# A nanobody on the face of an N-acetyltransferase

This target site asks one small protein surface to solve several chemical problems at once. A helix offers positive and negative charges beside exposed phenylalanines. Nearby strands mix polar, charged and nonpolar side chains with large aromatic ones, and a loop runs along the edge. A binder must pair charges, bury greasy surface and satisfy polar groups without crowding any of them.

The target is an N-acetyltransferase from Deinococcus, one of a family of enzymes that move an acetyl group from acetyl-CoA onto an amine. The binder is a nanobody, a single antibody domain that makes contact through three loops, CDR1 to CDR3. Every structure and every outcome below was computed, not measured, so whether any of these designs really binds is unknown. Numbering runs sequentially along each chain.

Target sequence: MIDLSMFDAFPILQTERLVLRDIRETDISDVFQLFSNPEVTRFHGTSTFMEEKQAAEFVNFVQSRYREKTGIRWAITLRDTGAFIGTVGMNSIIQHRTVIGYDLSEAHWGRGYMPEAVQAMLEYAFSVGLYRVQAMVIPGNQASVRVLEKLGFREEGLLRSWYHWEGRYWDMLSFSLLKPEFRPESRRFSGVQH

Starting nanobody: QVQLQESGGGLVQAGGSLRLSCAASGSDISIYAMGWYRQAPGKQRELVAHSSTDGSTDYADSVKGRFTISRDNAKNTVYLQMNSLKPEDTAVYYCNAINRFTPDLIGRYWGQGTQVTVSS

Backbone model:
């Protein structure tokens, strides 16, 4: 049974360097900067944003899914500056399982921010009663694969022609992580930090 | 988020024409892929016509050359012009909007449908 109290008050999560908070109308410009960069959208299989109204619609959609209790998405912000650098979320919550997604601004790649953010989201997800977390990755997105492998996800297989967008069919690699397989940050460092 | 309302359905004789409208509210249709689907009694819902965000269109083989999907962005409305109607076109017609924000975040919205009945 999933604890749905997450939909009563937005769960703000904190890490060593990050604050994961609700996405707000004041983020629209930063969301546009994120998804108007073709390097960020290269492996999305979606259209690069051309107009700020696309970012406004993204913010509205994410907020509506939270209100409808069907999904939750965090803004990833730097603790020390408050700067918006990406998003991470649970895009469907069905019984015991969820599908996650994440994006990071190009300027912040290669610094371990995405594994740090996803780790915090996973700790939260398993604490509220989820058992299975799934992620799907377009083949060739090695950065995403490395994040998932670092966090202990297991590759389950190739979903052939799973996704269709802009006249192209896309294969997807399916990854999963089960609650018993998850290593919370404290467990990962328990010999040092306890 | 986006709400869709179909209109323009009704009874029409075979060989006739009908224009369906899908008025959108709550969001701008320019950021959605838009489509028309239909469902005849006892059948599965099927795609009839599709308009991508880049303006390209596609049609089911059964309606090619007879049906045309179009947009009026100023009126926030999508149309289906149906010509040379046949009894086989009898169905409830549904408007659909899709926005794929990321591969894992897809907004899909339906209207309530409008009945089209083609008499022989």

In the starting model, CDR1 met the target's helix: binder Asp28 formed a salt bridge with target Lys53, and binder Ser27 and Tyr32 hydrogen-bonded to target Glu57. CDR3 covered the rest. Its Phe101 and Leu105 lay against target Phe58 and Phe61, its Asp104 paired with target Arg73 and Asn91, and its Arg100 lay against target Tyr163 and Trp165.

## CDR1 and the charged helix

The first variant carried I31K in CDR1 and N99S in CDR3. It was predicted to be deleterious, and the starting design was kept. Ile31 had rested on target Lys53, Gln54 and Glu57, while Asn99 had no steady contact; neither replacement could be placed reliably. A second positive charge close to target Lys53 may have been unwelcome, though the two mutations were not separated.

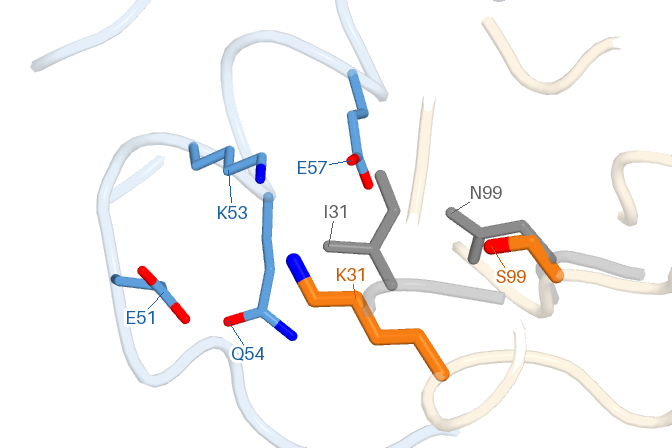
I31K and N99S, with target Glu51, Lys53, Gln54 and Glu57 in blue, the old side chains in gray and the new ones in orange. Each close-up shows one of several predicted models, with close polar atoms joined by dashes; some don't hold up in repeat predictions, and the text doesn't count them.

## CDR3 across the phenylalanines

The next variant combined L105Y and Y109L. Computed binding went down by a large margin, so neither was carried forward. Leu105 had been well buried among target Phe58, Phe61, Arg65, Arg73 and Asn91, and Tyr109 had touched Phe61. No reliable contacts were modeled for the new side chains. Tyrosine is bulkier than leucine and may not have fitted the same space, but the pair was tested only together.

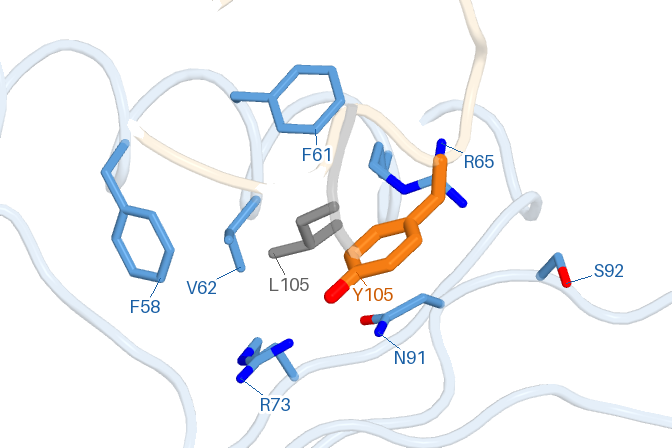
L105Y laid onto the earlier design's pose, near target Phe58, Phe61, Arg73 and Asn91.

T102Q was then tried alone on the starting design, and its predicted effect was strongly negative. Thr102 had made one contact, with target Phe35, and Gln102 had no dependable placement. Glutamine's longer polar side chain may have been hard to accommodate beside an aromatic ring. Thr102 stayed.

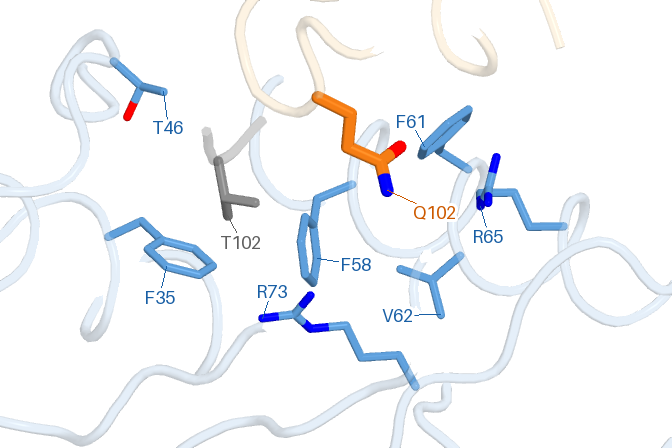
T102Q laid onto the earlier design's pose, near target Phe35, Thr46, Phe58 and Phe61.

Another variant joined F101G with P103Q. It came out behind in the prediction, and the best design so far was still the starting one. Phe101 had lain against target Glu57, Phe58 and Phe61, and Pro103 against His44 and Tyr163; the model settled on no trustworthy contacts for either replacement. Glycine has no side chain to replace the lost aromatic surface, a likely part of the cost, although P103Q may have contributed.

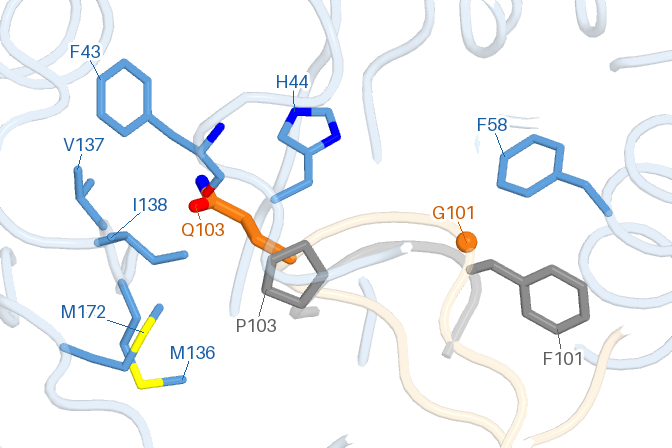
F101G and P103Q, with target His44, Phe58, Ile138 and Met172 among the residues drawn.

G107W put the largest natural side chain where there had been none. This mutation was predicted to be damaging and was not kept. Gly107 had only grazed target Phe61, and Trp107 found no secure position. The likeliest reason is size: there may be little room here for a big ring.

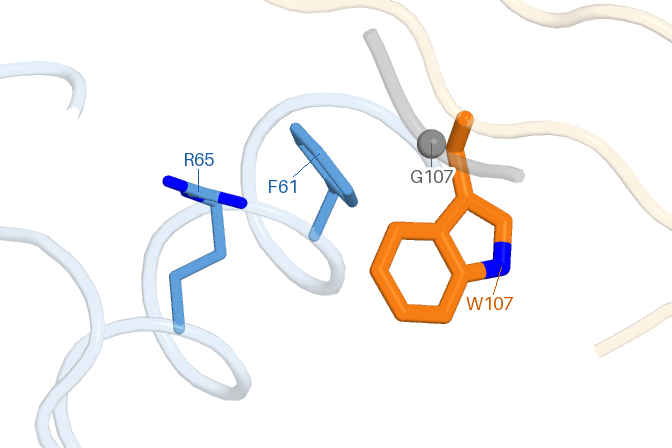
G107W, beside target Phe61 and Arg65.

## CDR2 at the edge

T53P moved the test to CDR2. It was predicted to be tolerated, with no real change, and the best design so far stayed as it was. Thr53 had made only slight contact with target Ser47, and Pro53 made equally slight contact with Trp165 and Glu166. With so little contact before or after, a neutral result is unsurprising.

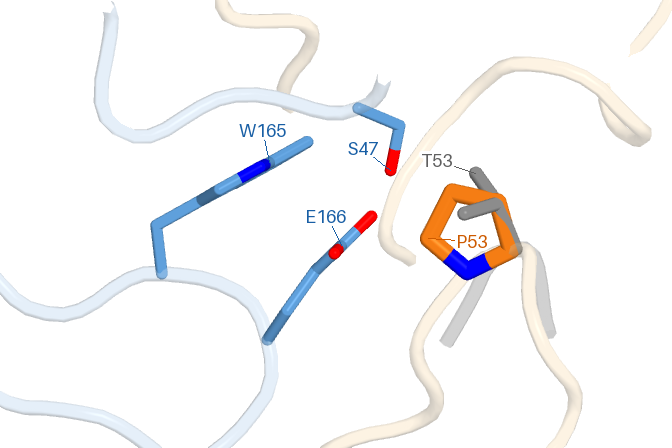
T53P, near target Ser47, Trp165 and Glu166.

## The base of CDR3 and its neighbors

I98E replaced a nonpolar residue with an acidic one at the start of CDR3. It was predicted to be advantageous and became the new best design so far. Yet neither Ile98 nor Glu98 held a steady target contact. Elsewhere, binder Arg100 gained a hydrogen bond to the backbone of target His164, Phe101 reached Phe49 and Pro103 reached Met172, while Thr102, Asp104 and Leu105 each lost a contact. These mixed shifts do not clearly explain the gain.

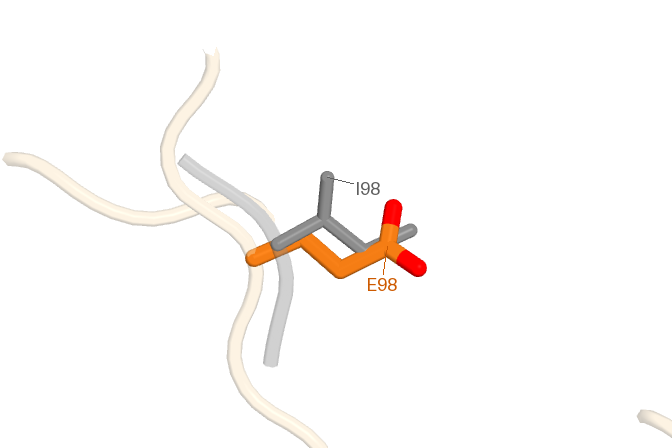
I98E, where no target residue is close enough to be drawn.

On that design, one variant paired Y32K in CDR1 with L105I in CDR3. It was predicted to be highly deleterious, and both were dropped. Tyr32 had hydrogen-bonded to target Glu57 and rested on it; Leu105 had touched Phe61, Arg65, Arg73 and Asn91. Neither new side chain was placed with confidence. Isoleucine is as greasy as leucine but branches differently, so shape may matter at 105, though the result cannot be assigned to either mutation.

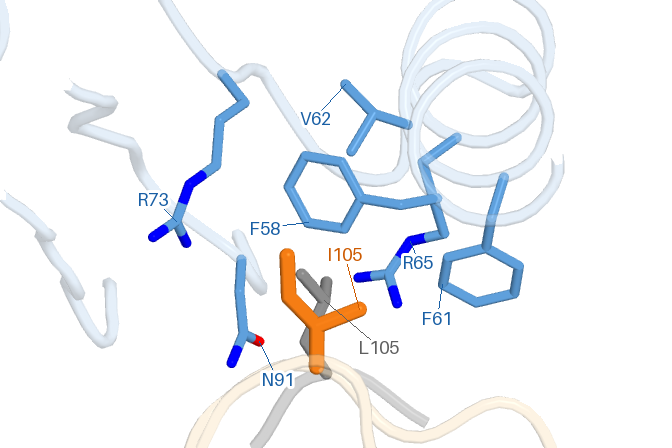
L105I, near target Phe58, Phe61, Arg73 and Asn91.

Y109L was next tested by itself. Computed binding went down, and Tyr109 was retained. That tyrosine had made only light contact with target Glu57 and Phe61, and Leu109 kept no lasting contact at all. Losing the aromatic ring may have removed a small but useful support.

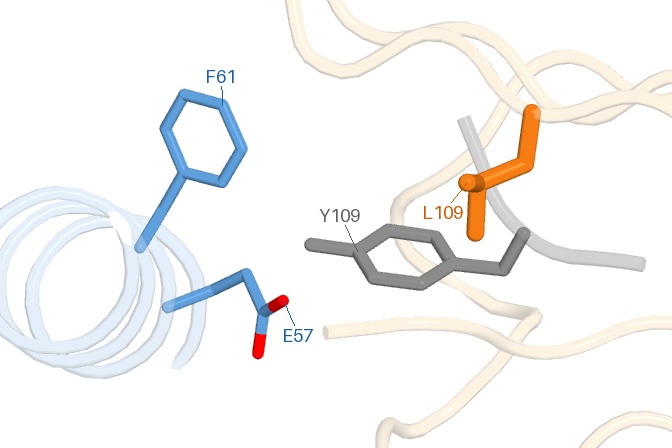
Y109L, near target Glu57 and Phe61.

D104E lengthened an acidic side chain by one carbon. The predicted effect was neutral, so Asp104 remained. In this model Asp104 rested on target Val99, whereas Glu104 rested on Asn91. The negative charge was the same in both, which may be why little changed.

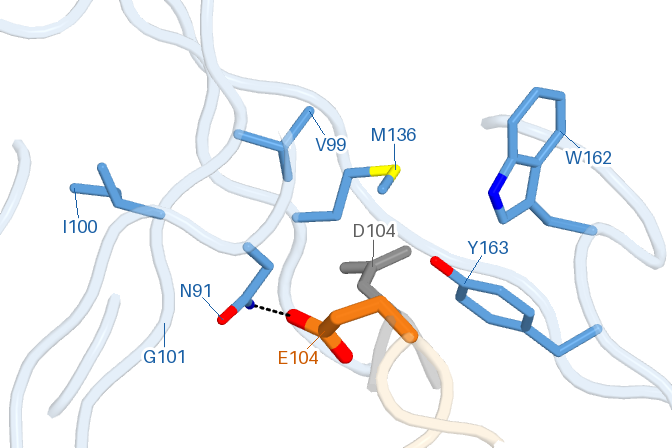
D104E, with target Asn91, Val99, Met136 and Tyr163 among the residues drawn.

The following variant held T53V in CDR2 and G107Y in CDR3. It came out behind in the prediction and was set aside. Thr53 had hydrogen-bonded to target Glu166, a link that Val53 did not replace. Tyr107 gained contact with Glu57 and Phe61, and binder Asp104 gained a hydrogen bond to Asn91. The added contacts thus do not account for the loss, and the two mutations cannot be told apart.

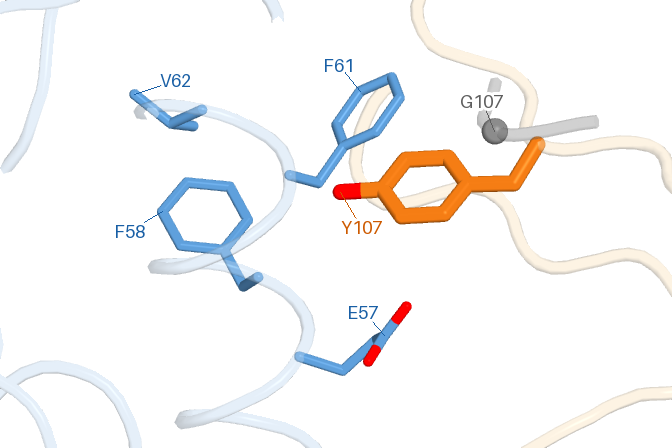
G107Y, near target Glu57, Phe58, Phe61 and Val62.

P103V and G107A were introduced together. The pair was predicted to be beneficial, and both were carried forward in a new best design so far. Pro103 had touched target His44, Tyr163 and Met172; Val103 formed a backbone-to-backbone hydrogen bond with His44 and rested on His44, Ile138 and Met172. Ala107 lay against Phe61, which Gly107 had merely brushed. Binder Asp104 also regained its salt bridge with Arg73. Valine's nonpolar side chain plausibly suits Ile138 and Met172, but the credit is shared.

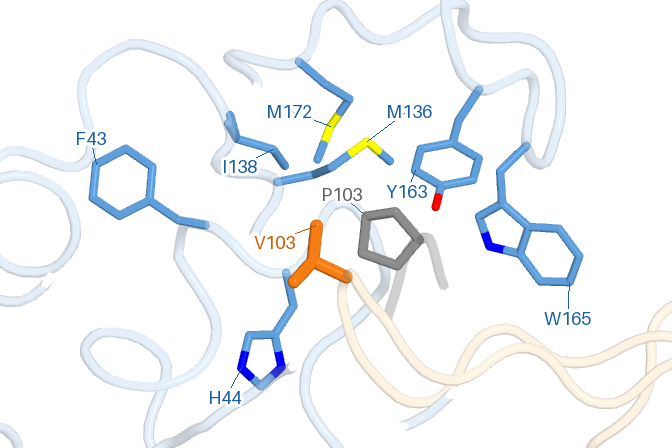
P103V, with target His44, Ile138, Tyr163 and Met172 among the residues drawn.

## CDR2 and CDR1 revisited

S52Y gave CDR2 a large aromatic side chain. It was predicted to be neutral, and Ser52 was kept. Ser52 had scarcely met target Glu166, while Tyr52 covered His164, Glu166 and Gly167, and the backbone of binder Thr53 gained a hydrogen bond to Glu166. More contact brought no predicted benefit, and the contacts do not show why.

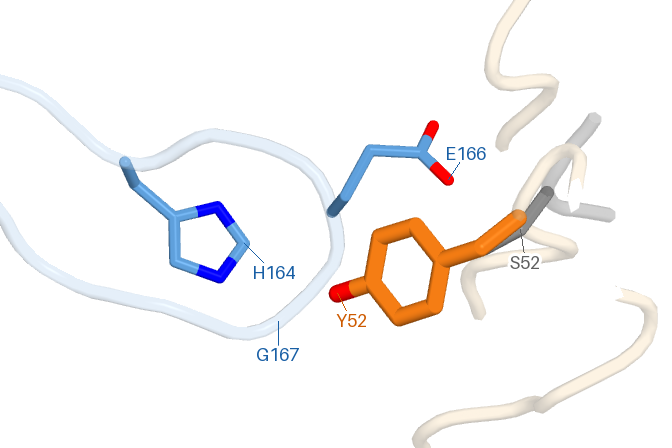
S52Y, near target His164, Glu166 and Gly167.

Y32G, in CDR1, stripped away a whole side chain. Its predicted effect was strongly negative, and Tyr32 stayed. The hydrogen bond and close contact with target Glu57 vanished, leaving only a faint touch on Glu166. Binder Ser27 and Ser30 also lost their hydrogen bonds to Glu57 and Lys53. Glycine can offer neither an aromatic ring nor a hydroxyl, which probably accounts for much of the damage.

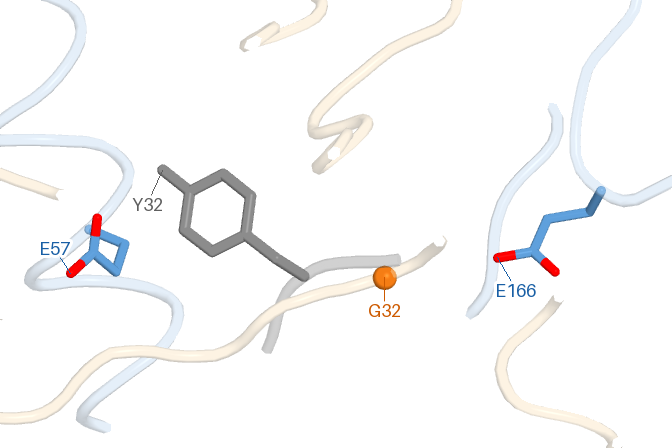
Y32G, near target Glu57 and Glu166.

S52E returned to CDR2 with a negative charge. Computed binding fell sharply, and the mutation was rejected. Ser52 had sat at the margin of target Glu166, and Glu52 could not be placed with confidence. Repulsion between two like charges is a reasonable inference.

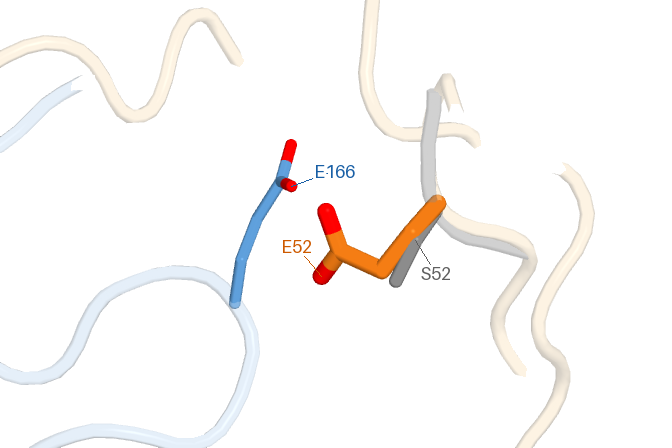
S52E laid onto the earlier design's pose, near target Glu166.

## CDR3 between the strands and Trp165

One variant brought N99I and D104T together. It came out ahead in the prediction, and both mutations entered the best design so far. Residue 99 made only faint contacts before and after. Asp104 had a salt bridge with target Arg73 and hydrogen bonds to Asn91; Thr104 gave up the salt bridge, kept a hydrogen bond to Asn91 and rested on Val99 and Met136. A small, uncharged side chain may suit this partly nonpolar spot, though N99I could have helped.

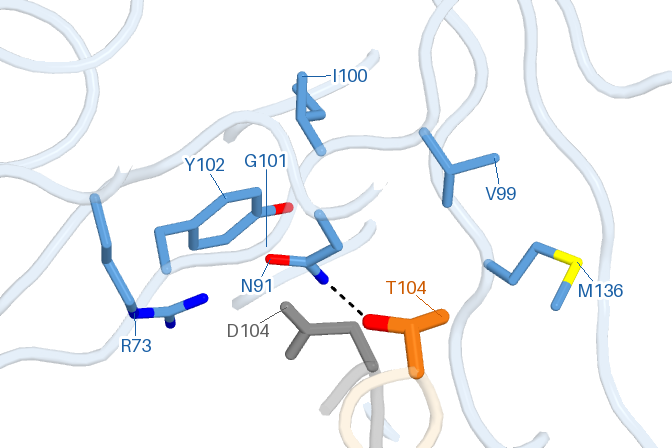
D104T, with target Arg73, Asn91, Val99 and Met136 among the residues drawn.

R100Y and I106V were made together on this design. The variant was predicted to be severely damaging, and neither was adopted. Arg100 had lain along target Thr46, Tyr163 and Trp165, with a backbone hydrogen bond to Thr46, and Ile106 had rested on Trp165. Tyr100 turned up against Phe61 instead, Val106 made only faint contacts, and the whole pose shifted. Binder Ala33 and Glu98 lost Trp165 as well. Removing arginine's long, charged side chain may have helped unseat the loop, but I106V was not tested separately.

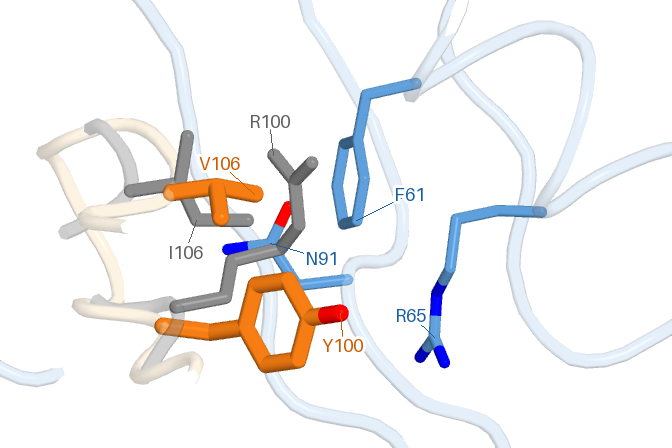
R100Y and I106V, with the old binder laid onto the new pose, near target Phe61, Arg65 and Asn91.

## The resulting interface

The overall best design carried I98E, N99I, P103V, D104T and G107A, and its computed binding was far above that of the starting nanobody.

Final nanobody: QVQLQESGGGLVQAGGSLRLSCAASGSDISIYAMGWYRQAPGKQRELVAHSSTDGSTDYADSVKGRFTISRDNAKNTVYLQMNSLKPEDTAVYYCNAEIRFTVTLIARYWGQGTQVTVSS

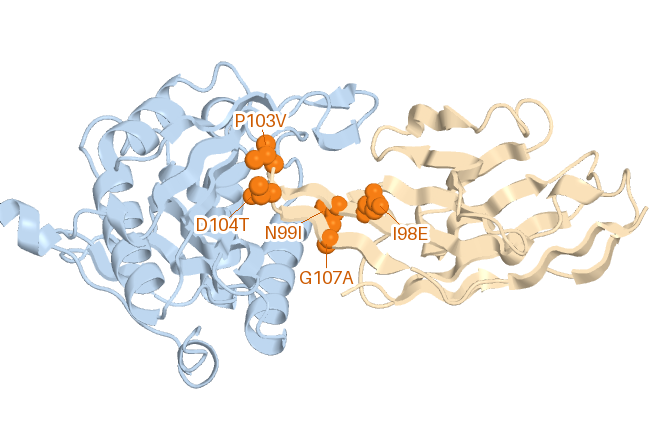
The whole final complex, with the target in pale blue, the binder in pale orange and the changed side chains as orange spheres.

## What this target wants from a binder

The predictions favor a CDR1 that keeps its polar and charged links to the target's helix: Asp28 to Lys53, and Ser27 and Tyr32 to Glu57. Tyr32 has the clearest support, since losing it alone was costly. Ile31 is best left nonpolar, with the doubt that I31K was tested alongside N99S.

In CDR3, they favor an aromatic residue at 101 and leucine at 105 against target Phe58 and Phe61, though every change at those positions came with another. Tyr109 and Thr102 are better supported, because Y109L and T102Q each did harm alone. Position 107 seems to want something small: tryptophan alone was damaging, and alanine appeared in a winning pair. Valine at 103 and threonine at 104 match nonpolar neighbors, again with shared credit, and Arg100 and Ile106 are best kept together beside Trp165. Glu98 helped by itself, for reasons the contacts leave open.

CDR2 looks like an edge where extra contact earns little. The main thing to avoid there is a negative charge at 52, near target Glu166.